The target is a y4mF-family transcriptional regulator from Pseudomonadaceae, or possibly one domain of it: MTPEQCAAARALLRWDQATLAEHAGVTRQTISSFERGARTLHPASHDGVEAAFIAAGVEFVENRGVILAKEEE

The starting binder is an antibody Fv with a heavy and a light chain: VH: QVQLQQPGAELVKPGASVKLSCKASGYTFTDRNMHWVKQRPGHGLEWIGEIDPKYGETNYNEKIQKKATLTADKSSSTAFMQLSSLTSEDSAVYYCARSYPKNLIYVWGAGTTVTVSS VL: DILLTQSPAILSVSPGERVSFSCRASQSVGAFLHWYQQRTNGSPRLLIKYAKYSVSGIPSRFSGSGSGTDFTLSINSVESEDIANYYCQQNRQLPYTFGSGTKLEIK

Predicted complex (target, then binder):
Amino acid sequence: MTPEQCAAARALLRWDQATLAEHAGVTRQTISSFERGARTLHPASHDGVEAAFIAAGVEFVENRGVILAKEEE
Amino acid sequence: QVQLQQPGAELVKPGASVKLSCKASGYTFTDRNMHWVKQRPGHGLEWIGEIDPKYGETNYNEKIQKKATLTADKSSSTAFMQLSSLTSEDSAVYYCARSYPKNLIYVWGAGTTVTVSS
Amino acid sequence: DILLTQSPAILSVSPGERVSFSCRASQSVGAFLHWYQQRTNGSPRLLIKYAKYSVSGIPSRFSGSGSGTDFTLSINSVESEDIANYYCQQNRQLPYTFGSGTKLEIK
Repeated sequence: MTPEQCAAARALLRWDQATLAEHAGVTRQTISSFERGARTLHPASHDGVEAAFIAAGVEFVENRGVILAKEEE
Repeated sequence: QVQLQQPGAELVKPGASVKLSCKASGYTFTDRNMHWVKQRPGHGLEWIGEIDPKYGETNYNEKIQKKATLTADKSSSTAFMQLSSLTSEDSAVYYCARSYPKNLIYVWGAGTTVTVSS
Repeated sequence: DILLTQSPAILSVSPGERVSFSCRASQSVGAFLHWYQQRTNGSPRLLIKYAKYSVSGIPSRFSGSGSGTDFTLSINSVESEDIANYYCQQNRQLPYTFGSGTKLEIK
């Protein structure tokens, strides 16, 4: 997951950085720094952020895009 | 309501093949992957593989020795698993399960009990 | 392959007690760990997705926690309908694998 994919995934879900941080168990500053390209995510934080998006219905396409799946029901 | 219909039982002889069906309803069949899971008494749950019914693309558990072949028929919204060269080790309950969206095994069929006996 | 080890194999508790199920992965699966319930003669039912996220239609007494290699499913007040086998499952990498299972019994 790239910083751009993270920002795009948030936009698809209409989540701000604080909302994502709460779901992923990280700080908002961690998300902000990652999305600006200022810092990378530790593997555990990266997995937590990806899992939050995927649990909400986001699919990542390689390093180039994101798709929002239909509601689970 | 999402439903996956499986026949309840299949009795087959050793060395034969069987084709198990899983008829889907209540969702767009091509939007989700179909997974297959084996359950033997005393051996828990074992992932067999998955199929993307839109493109026919599959992933198999390679440790299970190409026993299974997964196919899907879009016109009937039915996924199939063919098991070949059956032995007593293949006697099990076989579940189909729909994903959400692709990789989370979510809605399960009732399972088909396959009994391999002479 | 990622081995998921569940302990103990059997939990025996009284109604209303809190119970916790353990799942340990042989290597990190991040948050890509899910929990299923299977009642006698029933199909598995998804309880908790991605370690901690709730599933529609599942009672709120079920919760999950953990990441990496150590995961816990909890029932905060066990009911008689919770008698079942409980399995963890990872989809971090192929092949997907299930845990050995823990059977919940009510005294």

The site combines a helical face, including target His23, Asp47, Ala51, Ile54 and Ala55, with strand residue Glu59 and an acidic tail running from Ala69 to Glu73. At the start, the light chain covers the helices while the heavy chain meets the strand and tail. Residues are numbered sequentially along each chain.

All structures and binding effects here are computed, and none has been tested by experiment. Each mutant is built from and compared with the baseline, the best design up to that point.

## Mutant 1

Is light-chain Ala31Leu predicted to be favourable or unfavourable for binding?

Result: Unfavourable. In CDR-L1, the alanine only grazes target Asp47 and Ala51, whereas leucine rests against Ala51. That added contact does not explain the loss, though a bulky side chain may fit poorly so near the helix. The baseline stays.

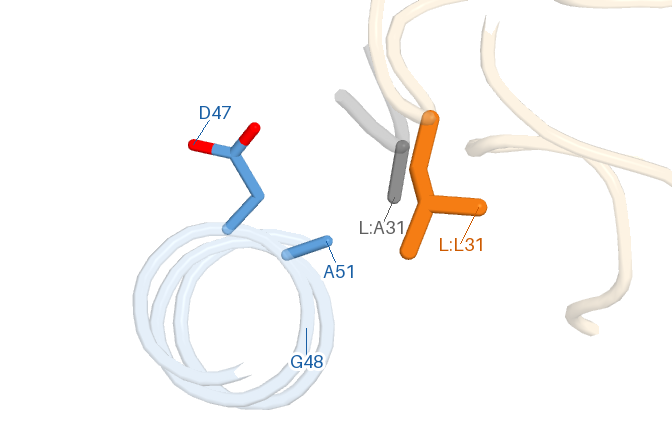
Light-chain Ala31Leu beside target Asp47, Gly48 and Ala51, with the old side chain gray, the new one orange and target residues blue. Each close-up shows one of several predicted models, with close polar atoms joined by dashes; the text goes by what most predictions agree on, which may be fewer bonds.

## Mutant 2

What is the predicted binding consequence of light-chain Tyr50Glu + Arg92Tyr?

Result: A steep decline. In the baseline, Tyr50 of CDR-L2 covers target Ala51, Ile54 and Ala55, and Arg92 of CDR-L3 forms a salt bridge with target Asp47. The mutant has no reliable modelled pose. Putting a charge on a nonpolar patch and removing an acid's partner could each be costly. Neither mutation is kept.

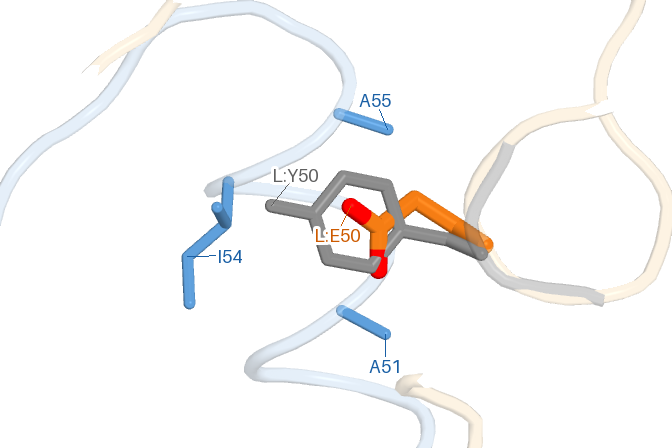
Light-chain Tyr50Glu, laid onto the earlier design's pose, with target Ala51, Ile54 and Ala55.

## Mutant 3

What net effect on binding is expected from heavy-chain Tyr100Glu + Pro101Val?

Result: A large net loss. In CDR-H3, Tyr100 hydrogen-bonds to the target's Lys70 backbone and leans on Glu72, while Pro101 sits against target Glu59 and Ala69. The mutant cannot be placed with confidence. The acidic tail may repel glutamate, and losing proline may loosen the loop. The baseline is unchanged.

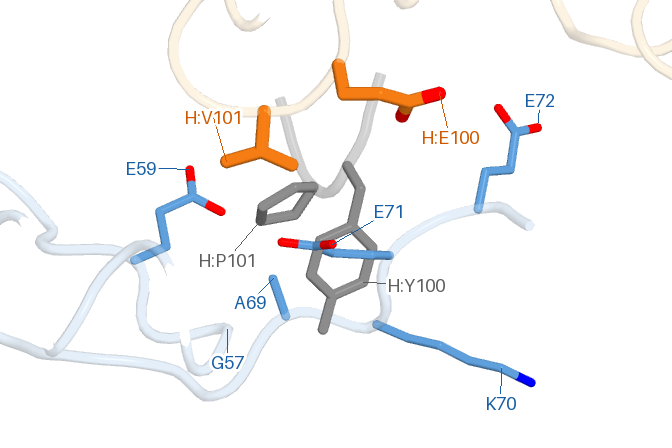
Heavy-chain Tyr100Glu + Pro101Val near target Glu59, Ala69, Lys70 and Glu72.

## Mutant 4

Is light-chain Tyr50Phe predicted to be better, worse or a tie?

Result: A tie. Phenylalanine covers target Ala51, Ile54 and Ala55 just as tyrosine does, which suggests that the hydroxyl adds little on this nonpolar surface. The baseline keeps Tyr50.

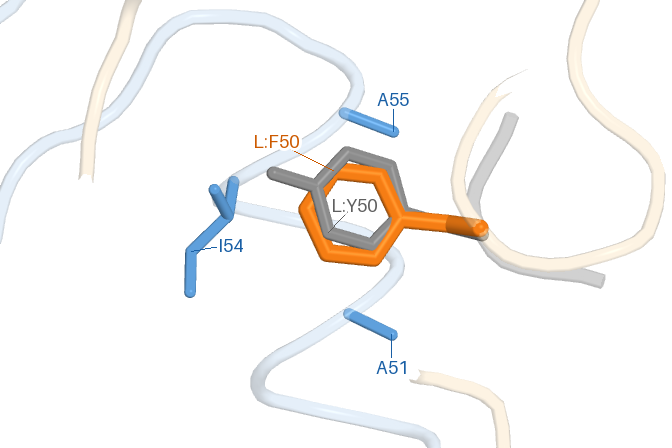
Light-chain Tyr50Phe with target Ala51, Ile54 and Ala55.

## Mutant 5

Does heavy-chain Arg32Glu + light-chain Ala31Glu come out as favourable or unfavourable for modelled binding?

Result: Strongly unfavourable. Arg32 in CDR-H1 hydrogen-bonds to the target's Lys70 backbone, and Ala31 lies at the edge of target Asp47 and Ala51. No dependable pose emerges for the mutant. Both mutations bring negative charge toward acidic regions, so repulsion is a plausible cause. Both are dropped.

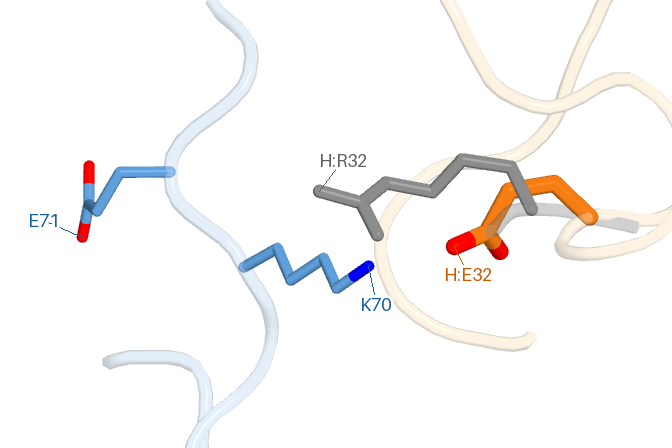
Heavy-chain Arg32Glu with target Lys70 and Glu71.

## Mutant 6

What consequence for binding is predicted for heavy-chain Thr28Lys + light-chain Tyr53Leu?

Result: A sharp decline. Thr28 in CDR-H1 only brushes target Lys70. Tyr53 in CDR-L2 lies over target Ala52 and Ala55 and hydrogen-bonds to the His23 backbone. The mutant's placement is uncertain: leucine may be a poor substitute for the flat ring, or the new lysine may be repelled by target Lys70. The baseline stands.

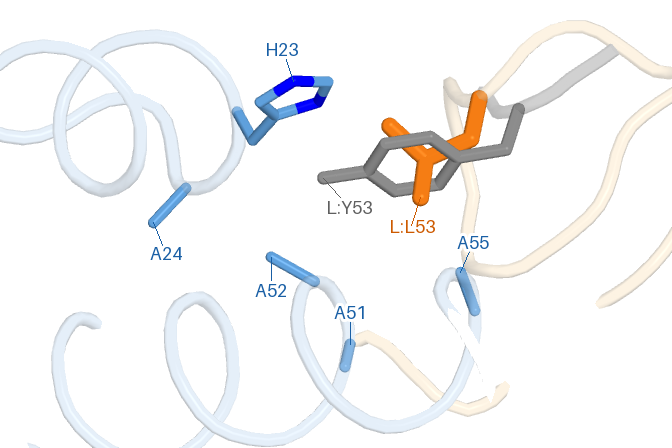
Light-chain Tyr53Leu near target His23, Ala52 and Ala55.

## Mutant 7

What is the expected net effect on binding when the baseline takes heavy-chain Arg98Lys?

Result: A net gain. The CDR-H3 arginine hardly reaches target Glu72, but lysine lies against it and forms a salt bridge. The charge is the same, so the slimmer side chain probably positions it better.

The neighbours adjust too. Heavy-chain Val2 now meets target Glu73, and heavy-chain Tyr27 meets Glu72. Heavy-chain Tyr100 leaves Glu72 and moves its hydrogen bond from the target's Lys70 backbone to that of Ala69. This mutant becomes the baseline.

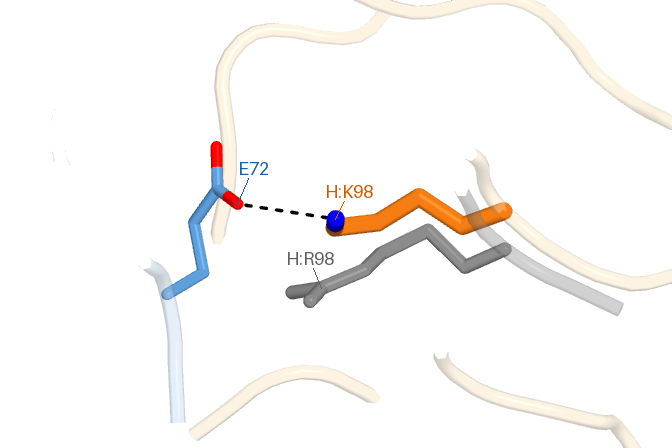
Heavy-chain Arg98Lys with target Glu72.

## Mutant 8

Better, worse or tie: what is the prediction for heavy-chain Tyr100Trp + light-chain Ser56Arg?

Result: Better. Tyr100 rests on target Gly57, Ala69 and Glu71. Tryptophan spreads across Ala56, Gly57, Lys70 and Glu71 and keeps the hydrogen bond to the Ala69 backbone. In CDR-L2, Ser56 only skims target Glu71 and Glu73, whereas arginine makes a salt bridge with Glu71 and a hydrogen bond to the Glu72 backbone.

Elsewhere, light-chain Phe32 gains contact with target Ile54, and heavy-chain Val2 loses its packing with Glu73. The broader ring and the added positive charge could each help, and both enter the baseline.

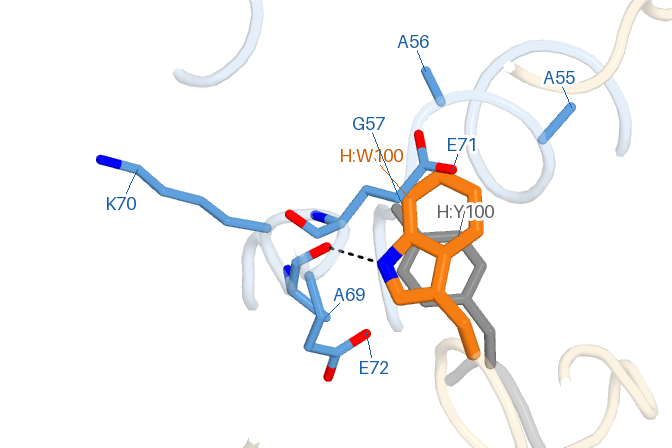
Heavy-chain Tyr100Trp near target Ala56, Gly57, Ala69, Lys70 and Glu71.

## Mutant 9

Is light-chain Tyr53Phe + Arg92Lys expected to be favourable or unfavourable for binding?

Result: Favourable. Phe53 stays against target His23, Ala52 and Ala55 but gives up tyrosine's hydrogen bond to the His23 backbone. Lys92 retains the salt bridge with target Asp47, and light-chain Phe32 slips off target Ile54. These contacts do not explain the gain, and neither mutation can be credited alone. Both are carried forward.

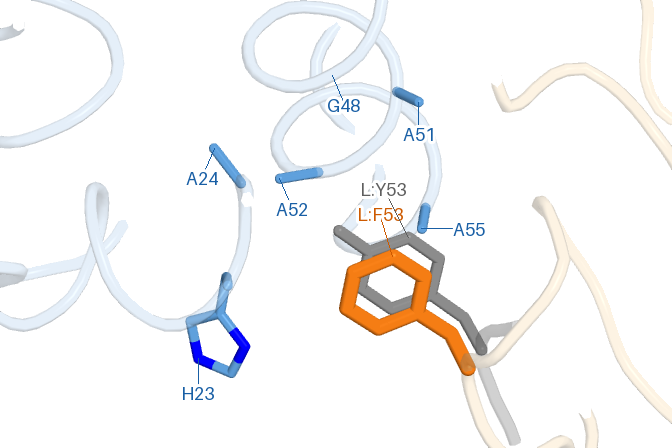
Light-chain Tyr53Phe near target His23, Ala52 and Ala55.

## Mutant 10

What change in binding is predicted for light-chain Phe32Tyr?

Result: Negligible. This CDR-L1 ring lies against target Asp47 in either form. Tyrosine also reaches target Ile54 and hydrogen-bonds to Glu50, but the cost of taking polar groups out of water may cancel the benefit. The baseline keeps Phe32.

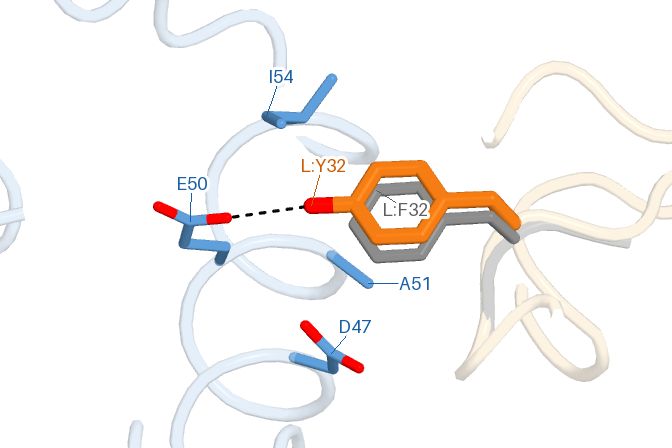
Light-chain Phe32Tyr with target Asp47, Glu50 and Ile54.

## Mutant 11

What net effect does heavy-chain Pro101Met have on modelled binding?

Result: A large net loss. Proline nestles against target Gly57, Glu59 and Ala69, and methionine trades Glu59 for Val58. Heavy-chain Tyr106 picks up target Glu73, but heavy-chain Val2 and Lys98 lose their packing with target Glu72, and heavy-chain Trp100 leaves target Ala56. Such scattered changes suggest that proline's rigidity holds CDR-H3 in shape. Pro101 stays.

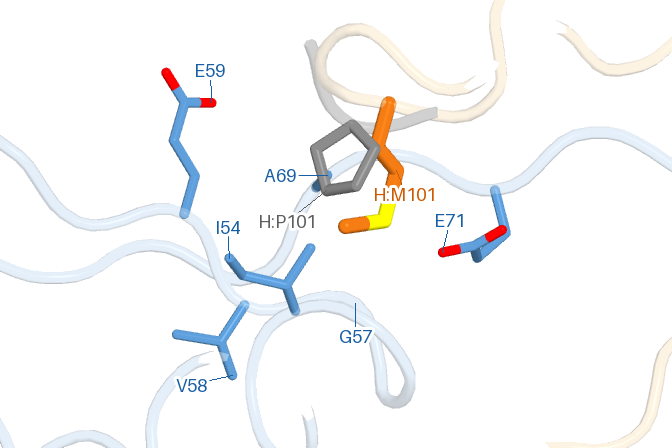
Heavy-chain Pro101Met near target Gly57, Val58, Glu59 and Ala69.

## Mutant 12

Should light-chain Gly30Ser + Phe32Leu be tagged better, worse or tie for predicted binding?

Result: Far worse. Position 30 in CDR-L1 only grazes target Asp47 with either residue. Phe32 rests on Asp47, whereas leucine makes no lasting contact. Light-chain Lys92 also loses its salt bridge with Asp47, and light-chain Tyr50 loses target Ala51. The ring may brace this end of the interface, although replacing glycine could also distort the loop. The baseline is retained.

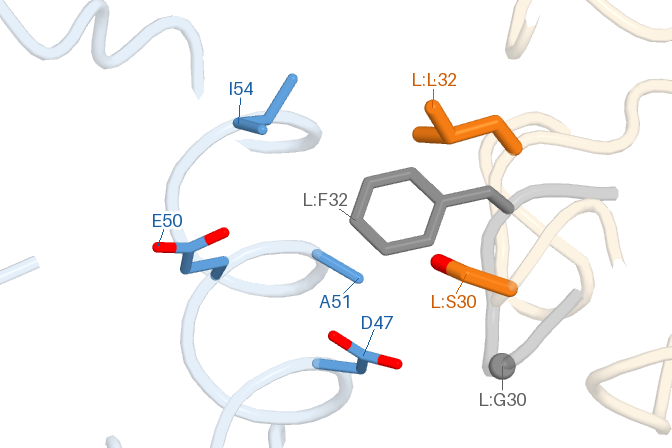
Light-chain Gly30Ser + Phe32Leu with target Asp47, Glu50, Ala51 and Ile54.

## Mutant 13

Is the prediction for heavy-chain Arg32Glu + Trp100Tyr favourable or unfavourable?

Result: Strongly unfavourable. In this baseline, Arg32 bonds to the target's Lys70 backbone and forms a salt bridge with Glu72, while glutamate holds no steady contact. Tyr100 abandons tryptophan's contacts with target Ala56, Gly57 and Ala69, lying instead along Lys70 to Glu72 and hydrogen-bonding to the backbone there. Heavy-chain Val2, Tyr27 and Lys98 all lose their packing with target Glu72.

Earlier baselines tolerate Tyr100, so the charge reversal is the likelier cause, though it is never tested alone. Neither mutation is kept.

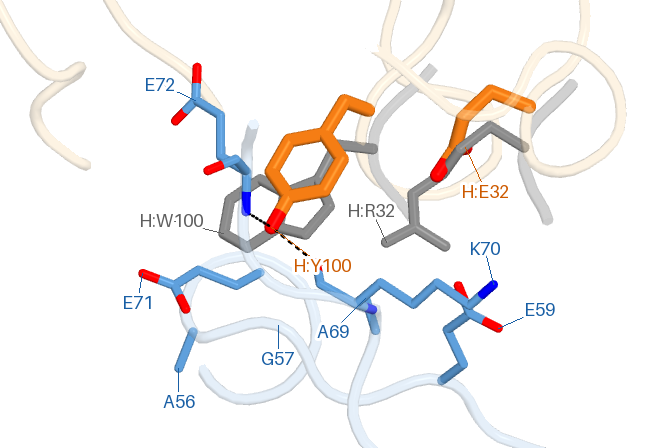
Heavy-chain Arg32Glu + Trp100Tyr near target Ala56, Gly57 and Ala69 through Glu72.

## Mutant 14

What binding consequence is expected from light-chain Tyr50Ile?

Result: A large decline. Isoleucine touches target Ala51, Ile54 and Ala55, as tyrosine does, but its surroundings shift. Light-chain Lys52 loses its hydrogen bond to the target's His23 backbone, and light-chain Phe32 moves from target Asp47 to Ile54. Light-chain Phe53 gains target Ala51, and heavy-chain Trp100 replaces Pro101 against target Ala69.

Since phenylalanine ties with tyrosine here, the position appears to need a flat ring, and hydrophobicity alone seems insufficient. Tyr50 stays.

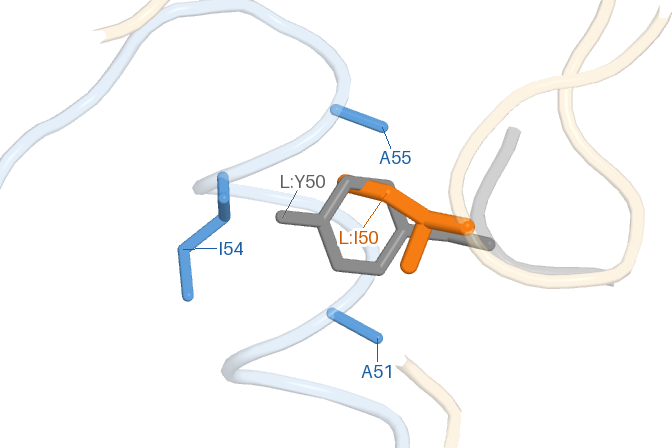
Light-chain Tyr50Ile with target Ala51, Ile54 and Ala55.

## Mutant 15

What is the predicted net effect on binding of heavy-chain Trp100Glu + light-chain Tyr50Val?

Result: A large net loss. In the baseline, Trp100 spans target Ala56, Gly57, Lys70 and Glu71, while Tyr50 covers target Ala51, Ile54 and Ala55. The mutant settles into no trustworthy pose. Losing both rings and adding an acid beside the acidic tail could all contribute. The baseline stands.

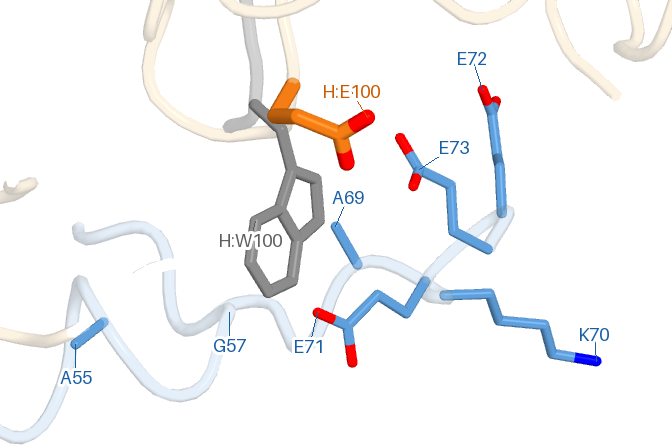
Heavy-chain Trp100Glu near target Gly57 and Ala69 through Glu73.

## The final design

The best design is mutant 9, which carries heavy-chain Arg98Lys + Tyr100Trp and light-chain Tyr53Phe + Ser56Arg + Arg92Lys. It is predicted to bind far better than the starting design, with a confidently modelled interface.

Its sequence is: VH: QVQLQQPGAELVKPGASVKLSCKASGYTFTDRNMHWVKQRPGHGLEWIGEIDPKYGETNYNEKIQKKATLTADKSSSTAFMQLSSLTSEDSAVYYCAKSWPKNLIYVWGAGTTVTVSS VL: DILLTQSPAILSVSPGERVSFSCRASQSVGAFLHWYQQRTNGSPRLLIKYAKFSVRGIPSRFSGSGSGTDFTLSINSVESEDIANYYCQQNKQLPYTFGSGTKLEIK

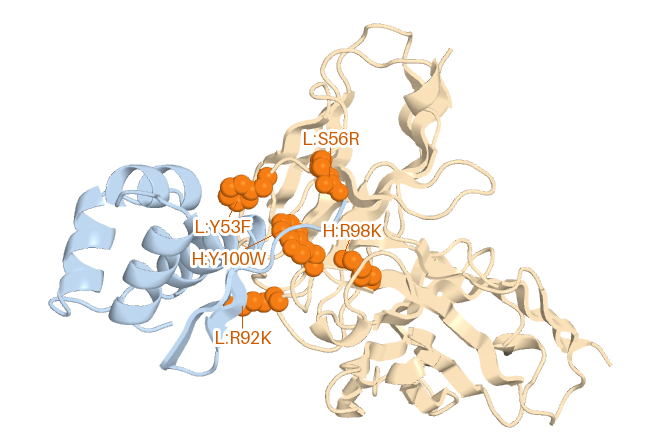
The whole final complex, with the target pale blue, the binder pale orange and the side chains that differ from the start as orange spheres.

## What does this target want from a binder?

The predictions favour positive charges placed within reach of the target's acids. Heavy-chain Arg32 and Lys98 pair with target Glu72, light-chain Arg56 with Glu71, and light-chain Lys92 with Asp47. Only Lys98 is tested on its own, and its advantage over arginine suggests that fit matters alongside charge.

On the helical face, they favour aromatic rings: tyrosine or phenylalanine at light-chain positions 32 and 50, and Phe53 as tested together with Lys92. In CDR-H3, they favour a broad ring at heavy-chain position 100, with tryptophan in the best design, followed by the rigid Pro101.

They argue against leucine at light-chain position 31, isoleucine at light-chain position 50 and methionine at heavy-chain position 101. Swapping other interface rings for aliphatic side chains or introducing glutamate also looks risky, although that evidence comes from paired mutations. Extra contacts alone do not ensure stronger predicted binding, so each change should also be judged by whether its neighbours keep their hold on the target.